A phenylalanine on a helix of the abortive phage infection protein from Bacillales lies within the site considered here, which spans both helices and strands of this target. The binder is a 94-residue minibinder. Every structure and binding outcome below comes from computation, with no experiment behind it.

Target sequence: MEQNEMLNGIEQLKNGEITQILIKKEDFLNFRQIIVNREDFKHFRGIAQHGGDVIYTYIEEARS

Starting binder sequence: HINWKEIVVSIPEAWEAAIEAMGEAARILGGTFEVKQAIEALDILEKLKGGVKIEIFRNEVSGKYLVIILEKYPSGRVRVLSAIVDEETAKRLQ

A model of the two together, with the target as the first chain:
């Protein structure tokens, strides 16, 4: 997944256009680097999937 | 009594192994595991010359626990151990 695809998916997730984004294991480190630097990083919830993929959701209540 | 799964890898593969262990545990036990705790532990270890992190996750559905042990060697390699354990065992590891 290219960086601009990740950025578009993040905005869709935040605005509610999509409810989940699947991040394949090979893309995880790049995706994390993008979201960890955001001011709303704590709103991202990553759920481990079988095989090493992660499903991310955006929650209204910040994660602590 | 603990059936550890063990792998020794580089940091990128250690992130993959930790997430795979959480996903497999969720498949076995039900419920979900969030990645934040294990990823933060590996982030800390990545910045250190060596060290050990023990990450313990309670599975709300089963009442069992997932334990992930991360040991970074001075070489930069990480030993990743994972196991599903009962509450008594998890308490002894904390």

That phenylalanine is target F28, and at the start it meets W15 and I19 on the binder's first helix and I39 on its second. Binder F33 and V35 form backbone hydrogen bonds with A48 and G46 on a target strand. All substitutions are in the binder, and each design is built from the best design so far.

The first design carries V35N. The valine, on the second helix, sits against target G46, A48 and V54. With this substitution, predicted binding suffers badly, and the starting design stays. The complex cannot be modelled with confidence, so the asparagine's contacts are unknown. A polar amide is probably costly to bury on this nonpolar patch.

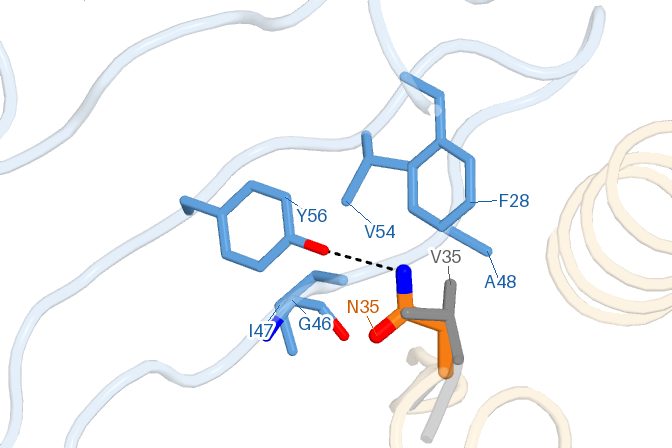
V35N is shown with target F28, G46, A48 and V54, with the old side chain in gray, the new one in orange and target residues in blue. The close-ups each come from a single predicted structure, whose polar contacts are dashed; the description keeps to bonds found in a majority of the models.

The next design pairs I19T with E34D. Binder I19 touches target F28, G52 and V54, while loop residue E34 lies against target R45 and I47, forming a salt bridge with the arginine. Together they send predicted binding far down, and neither is kept. Threonine reaches only target G52, and aspartate keeps the salt bridge but loses target I47. Either loss of packing could be responsible.

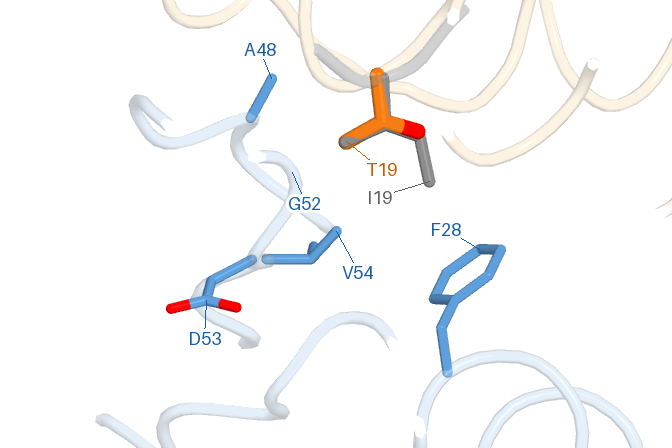
I19T is shown with target F28, G52 and V54.

E16I and I39L alter both helices. Binder E16 only grazes target K25, and I39 rests on target F28 and R32. Scoring of the pair predicts better binding than the start, and both are carried forward. I16 now lies against target K25 and F28, while L39 keeps F28 but loses R32. Added nonpolar contact at position 16 is a plausible cause, though the two effects are not separated.

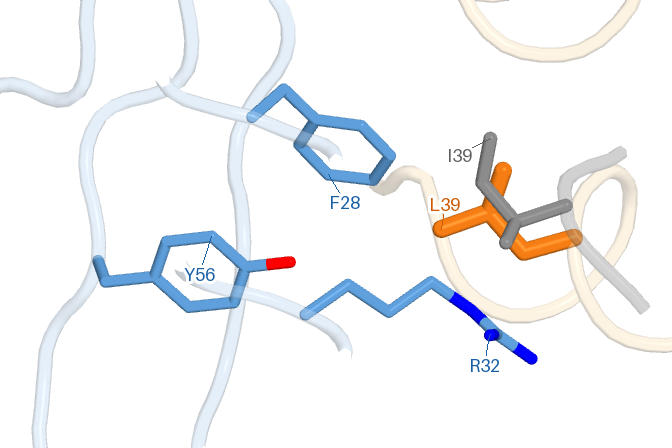
I39L is shown with target F28, R32 and Y56.

I19R comes with E34D. In the best design so far, I19 contacts target F28, A48, G52 and V54, and E34 still meets target R45 and I47. This variant is expected to leave the binder far less able to bind, and is dropped. R19 hydrogen-bonds to the backbone of target K25 and G52, but D34 makes no salt bridge. Binder I16 also loses its packing, and binder D43 its salt bridge to target R32. A long, charged side chain may disrupt the nonpolar patch, and the shortened acid may add to the cost.

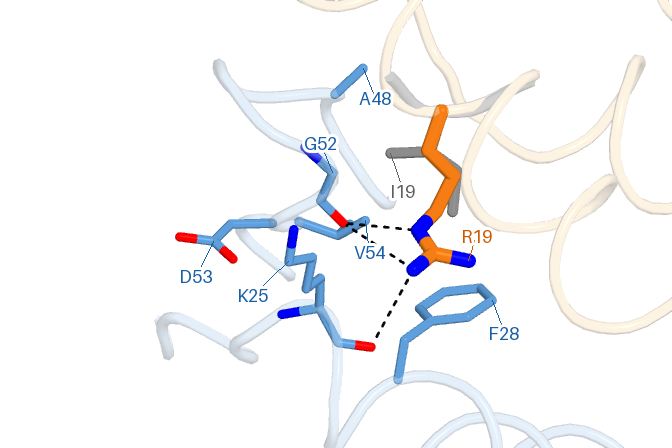
I19R is shown with target K25, F28, G52 and V54.

I19V alone trims one carbon from the isoleucine that touches target F28, A48, G52 and V54. Modelled binding suffers, so isoleucine stays. Valine no longer reaches target A48, and binder I16 loses contact with target F28, suggesting that the smaller residue fills this space less well.

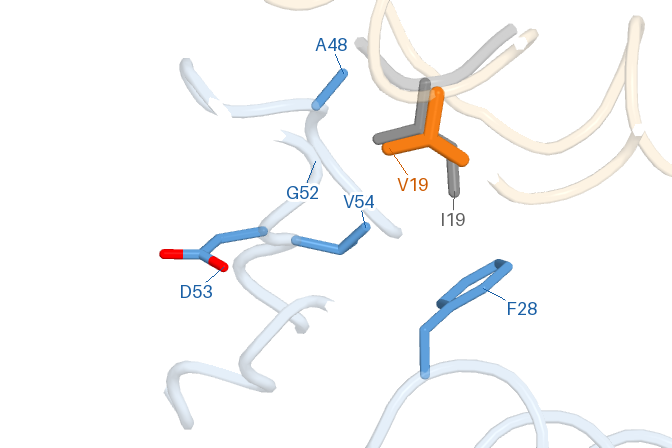
I19V is shown with target F28, A48, G52 and V54.

L39Y replaces the second-helix leucine that leans on target F28. With tyrosine on the binder, computed binding is sharply down against the best design so far, and leucine is retained. The ring contacts target F28, R32 and F41, so lost contacts do not explain the result. It may be too bulky to fit comfortably, or may bury its hydroxyl without a partner.

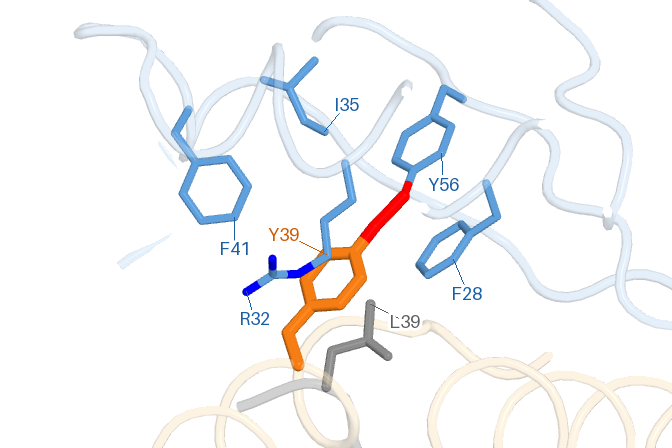
L39Y is shown with target F28, R32 and F41.

F33Y adds a hydroxyl to the loop residue whose backbone bonds to that of target A48. Scoring places its predicted binding about level with the best design so far, which is unchanged. The hydrogen bond persists, as is reasonable for an interaction that does not use the side chain.

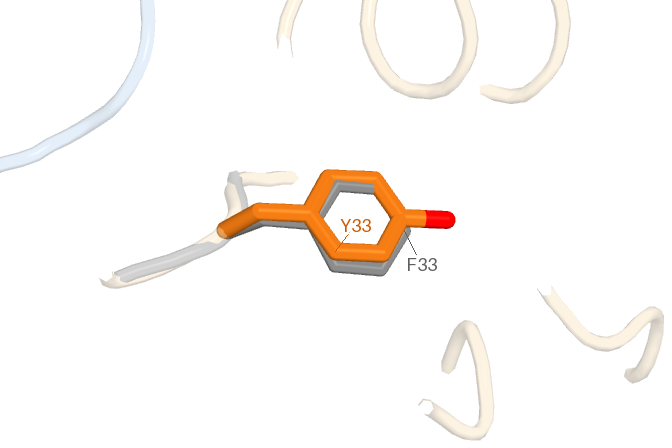
F33Y is shown with no target residue near enough to be drawn.

I16V and L39G shrink two side chains: I16, which meets target K25 and F28, and L39, which meets target F28. The variant is predicted to be less able to bind and is set aside. V16 merely brushes target K25, and G39 hardly reaches target R32. Both have let go of target F28, a likely cause, and glycine may also destabilize the helix.

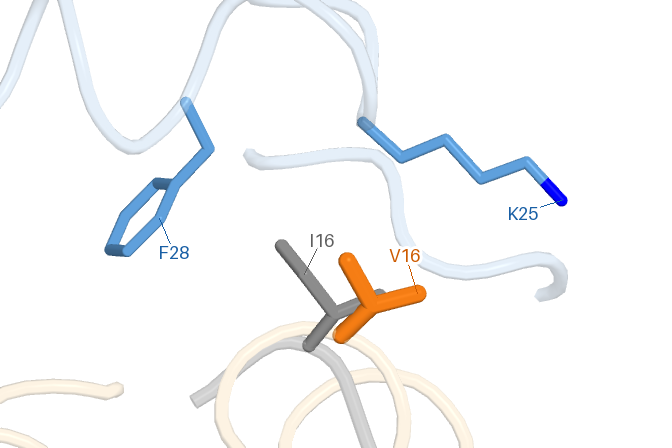
I16V is shown with target K25 and F28.

Another design combines I19V with K36E. Binder I19 sits on target F28, A48, G52 and V54, whereas K36, on the second helix, has no consistent partner. For this pair, predicted binding improves, and both substitutions are carried forward.

V19 again gives up target A48. E36 forms a salt bridge with target R32 and lies against F41 and R63. Elsewhere, binder E40 pairs with target R63 and binder I16 gains target L29, while binder W15 loses its packing on target F28, L29 and R32. Since I19V alone is unfavorable in the same background, the gain points to K36E, probably because an acid suits the nearby target arginines better than a lysine does.

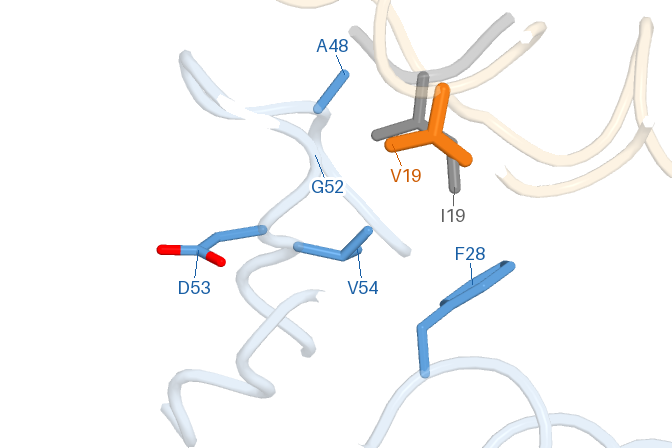
I19V is shown among target F28, A48, G52, D53 and V54.

E34R reverses the charge of the loop glutamate that pairs with target R45 and touches I47. This brings expected binding down from the best design so far, and glutamate stays. R34 still touches both residues but puts a positive charge beside target R45. Binder E36 trades target R32 and F41 for R45 and the G46 backbone, and binder W15 regains target L29. Repulsion and the lost salt bridges probably outweigh the new contacts.

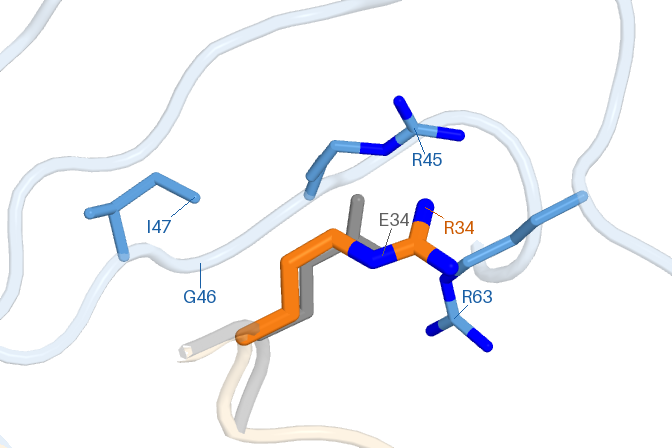
E34R is shown with target R45, G46, I47 and R63.

W15K replaces a first-helix tryptophan that now only skims target F28, L29 and R32. Scoring puts its predicted binding above the best design so far, and it is carried forward. The lysine lies against target L29, although its charge is close to target R32. The contacts do not fully explain the gain; a flexible chain may fit here more easily than a large, poorly engaged ring.

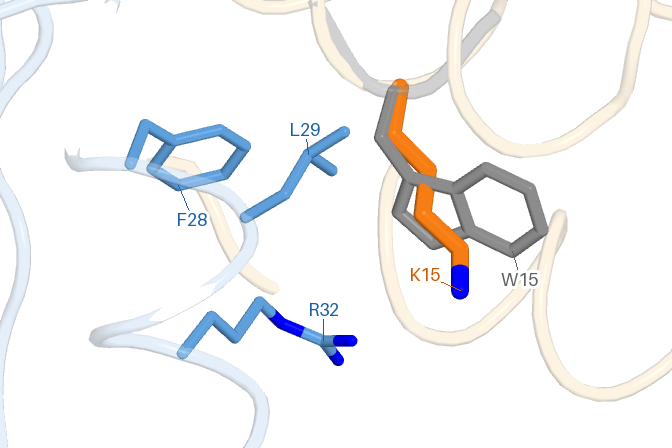
W15K is shown with target F28, L29 and R32.

K15L and M22W both fall on the first helix, where K15 touches target L29 near R32 and M22 has only marginal contact with target A48. The modelled variant is much less able to bind, and neither substitution is kept. L15 still meets target L29, and W22 remains marginal. Binder V35 loses target V54, while binder E36 gains contacts with target R32 and Y56, and binder E40 with target F41. The bulky tryptophan may shift how the binder sits, but its effect cannot be separated from the leucine's.

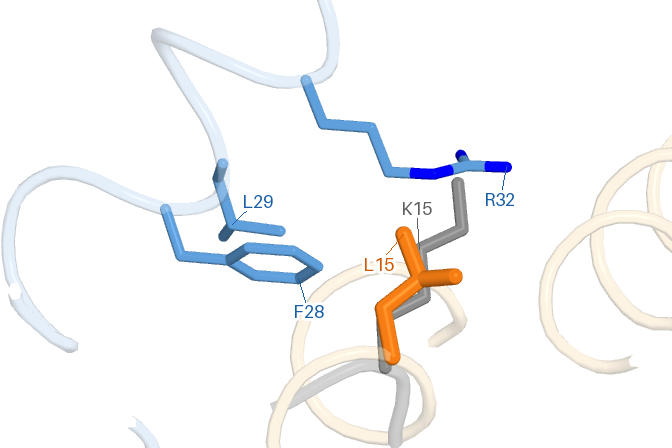
K15L is shown with target F28, L29 and R32.

M22L is paired with Q37R. The methionine grazes target A48, and the second-helix glutamine has no lasting contact with the target. Computed binding is essentially unaffected, and the best design so far stands. L22 and R37 are as uninvolved as the residues they replace, which probably accounts for the tolerance.

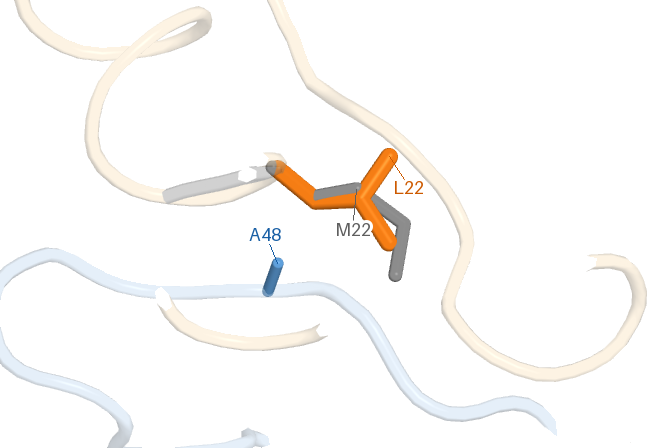
M22L is shown with target A48.

I16Y and M22W put aromatic rings in place of I16, which rests on target K25 and L29, and M22, at the fringe of target A48. With both on the binder, predicted binding falls far below the best design so far, and they are dropped. Y16 adds target F28, W22 gains nothing, and binder E36 adds packing against target R32, so the contacts offer no clear explanation. Both designs containing M22W fare very poorly, which casts suspicion on the tryptophan without isolating it.

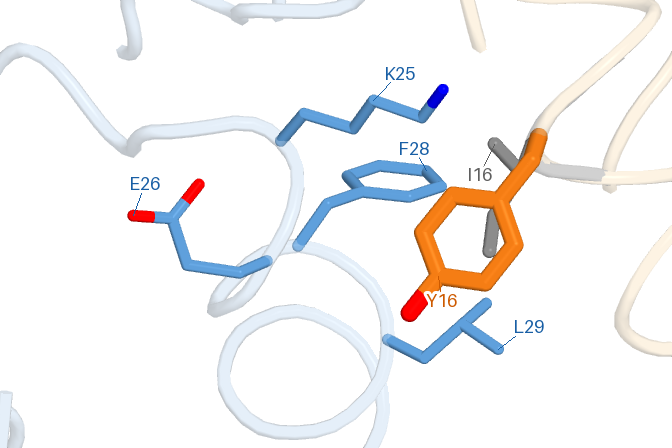
I16Y is shown with target K25, E26, F28 and L29.

L39M comes with G50T. Binder L39 now contacts target F28 and R32, while G50 sits in a binder loop with no regular target partner. Scoring of the pair predicts binding about level with the best design so far, so neither is adopted. M39 keeps the leucine's contacts, T50 finds no stable ones, and binder V35 picks up target F28. Methionine seems to be a fair stand-in for leucine.

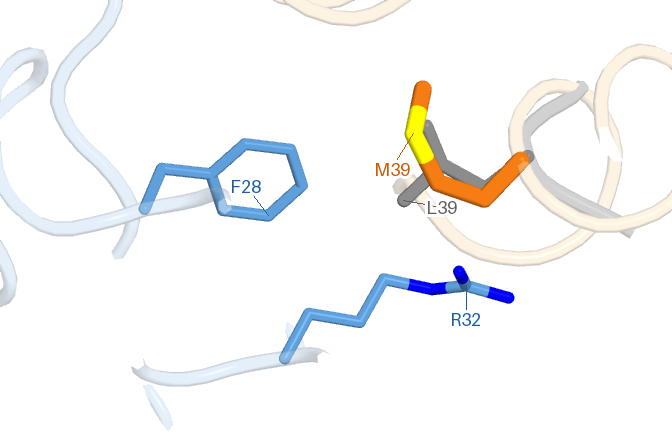
L39M is shown with target F28 and R32.

L39M by itself replaces the same leucine against target F28 and R32. This variant is expected to leave the binder about as able to bind as before, and leucine stays. The contacts match those of the previous design, suggesting that methionine is tolerated on its own and that G50T has little effect.

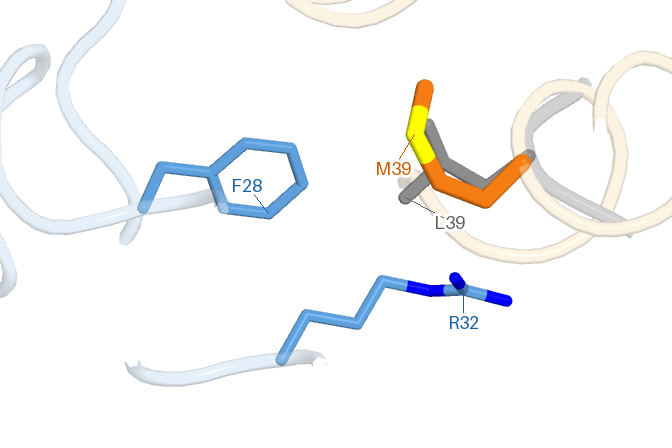
L39M is shown beside target F28 and R32.

R27K and K53R exchange one basic residue for another at two places. Binder R27, on the first helix, lies against target H50, and K53, on a binder strand, makes no persistent target contact. Predicted binding is largely unaffected, and neither is kept. K27 still meets target H50, binder E24 gains a hydrogen bond to that histidine, and R53 stays unengaged. Either long basic side chain appears adequate at position 27.

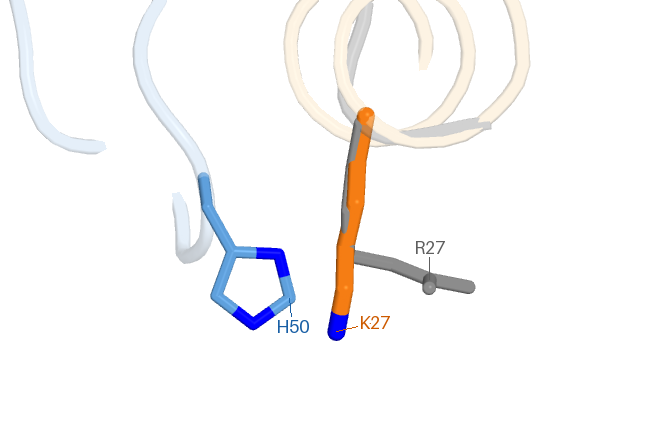
R27K is shown with target H50.

The best design overall carries W15K, E16I, I19V, K36E and I39L. It is predicted to bind far better than the start, and its interface is modelled with confidence.

Final binder sequence: HINWKEIVVSIPEAKIAAVEAMGEAARILGGTFEVEQALEALDILEKLKGGVKIEIFRNEVSGKYLVIILEKYPSGRVRVLSAIVDEETAKRLQ

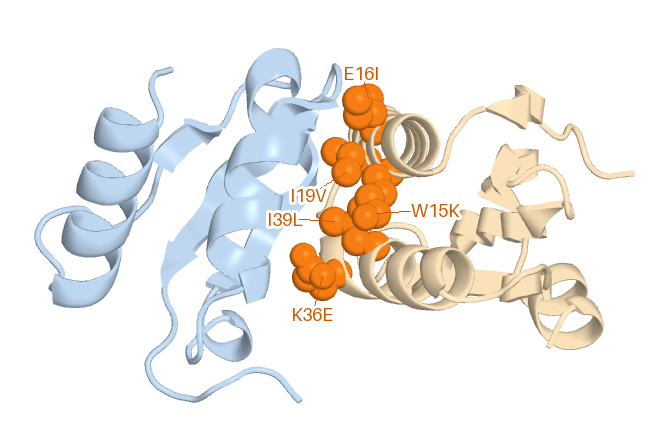
The whole final complex is shown with the target in pale blue, the binder in pale orange and the side chains that differ from the start as orange spheres.

The predictions favor a binder that covers target F28 and the surrounding L29, A48, G52 and V54 with moderately sized aliphatic side chains. That means isoleucine at binder position 16, valine at 35, and leucine or methionine at 39. At 19, valine serves in the best design, although isoleucine does better in the direct comparison. The backbones of binder residues 33 and 35 hold the target strand, with either phenylalanine or tyrosine acceptable at 33.

Around this core, the predictions favor acids facing the target's arginines: binder E34 with target R45, binder E36 and D43 with target R32, and binder E40 with target R63. Binder E20 likewise pairs with target K25. Position 15 is an exception to the charge matching, since lysine there is preferred to tryptophan despite the nearby target R32.

The clearest things to avoid in the binder are asparagine at 35, tyrosine at 39 and a positive charge at 34 or 36. Threonine or arginine at 19, aspartate at 34, valine or tyrosine at 16, glycine at 39, leucine at 15 and tryptophan at 22 are also suspect, though each appears only in combination. Additional contacts alone do not ensure better predicted binding, and side chains that match the size and charge of their surroundings generally fare best.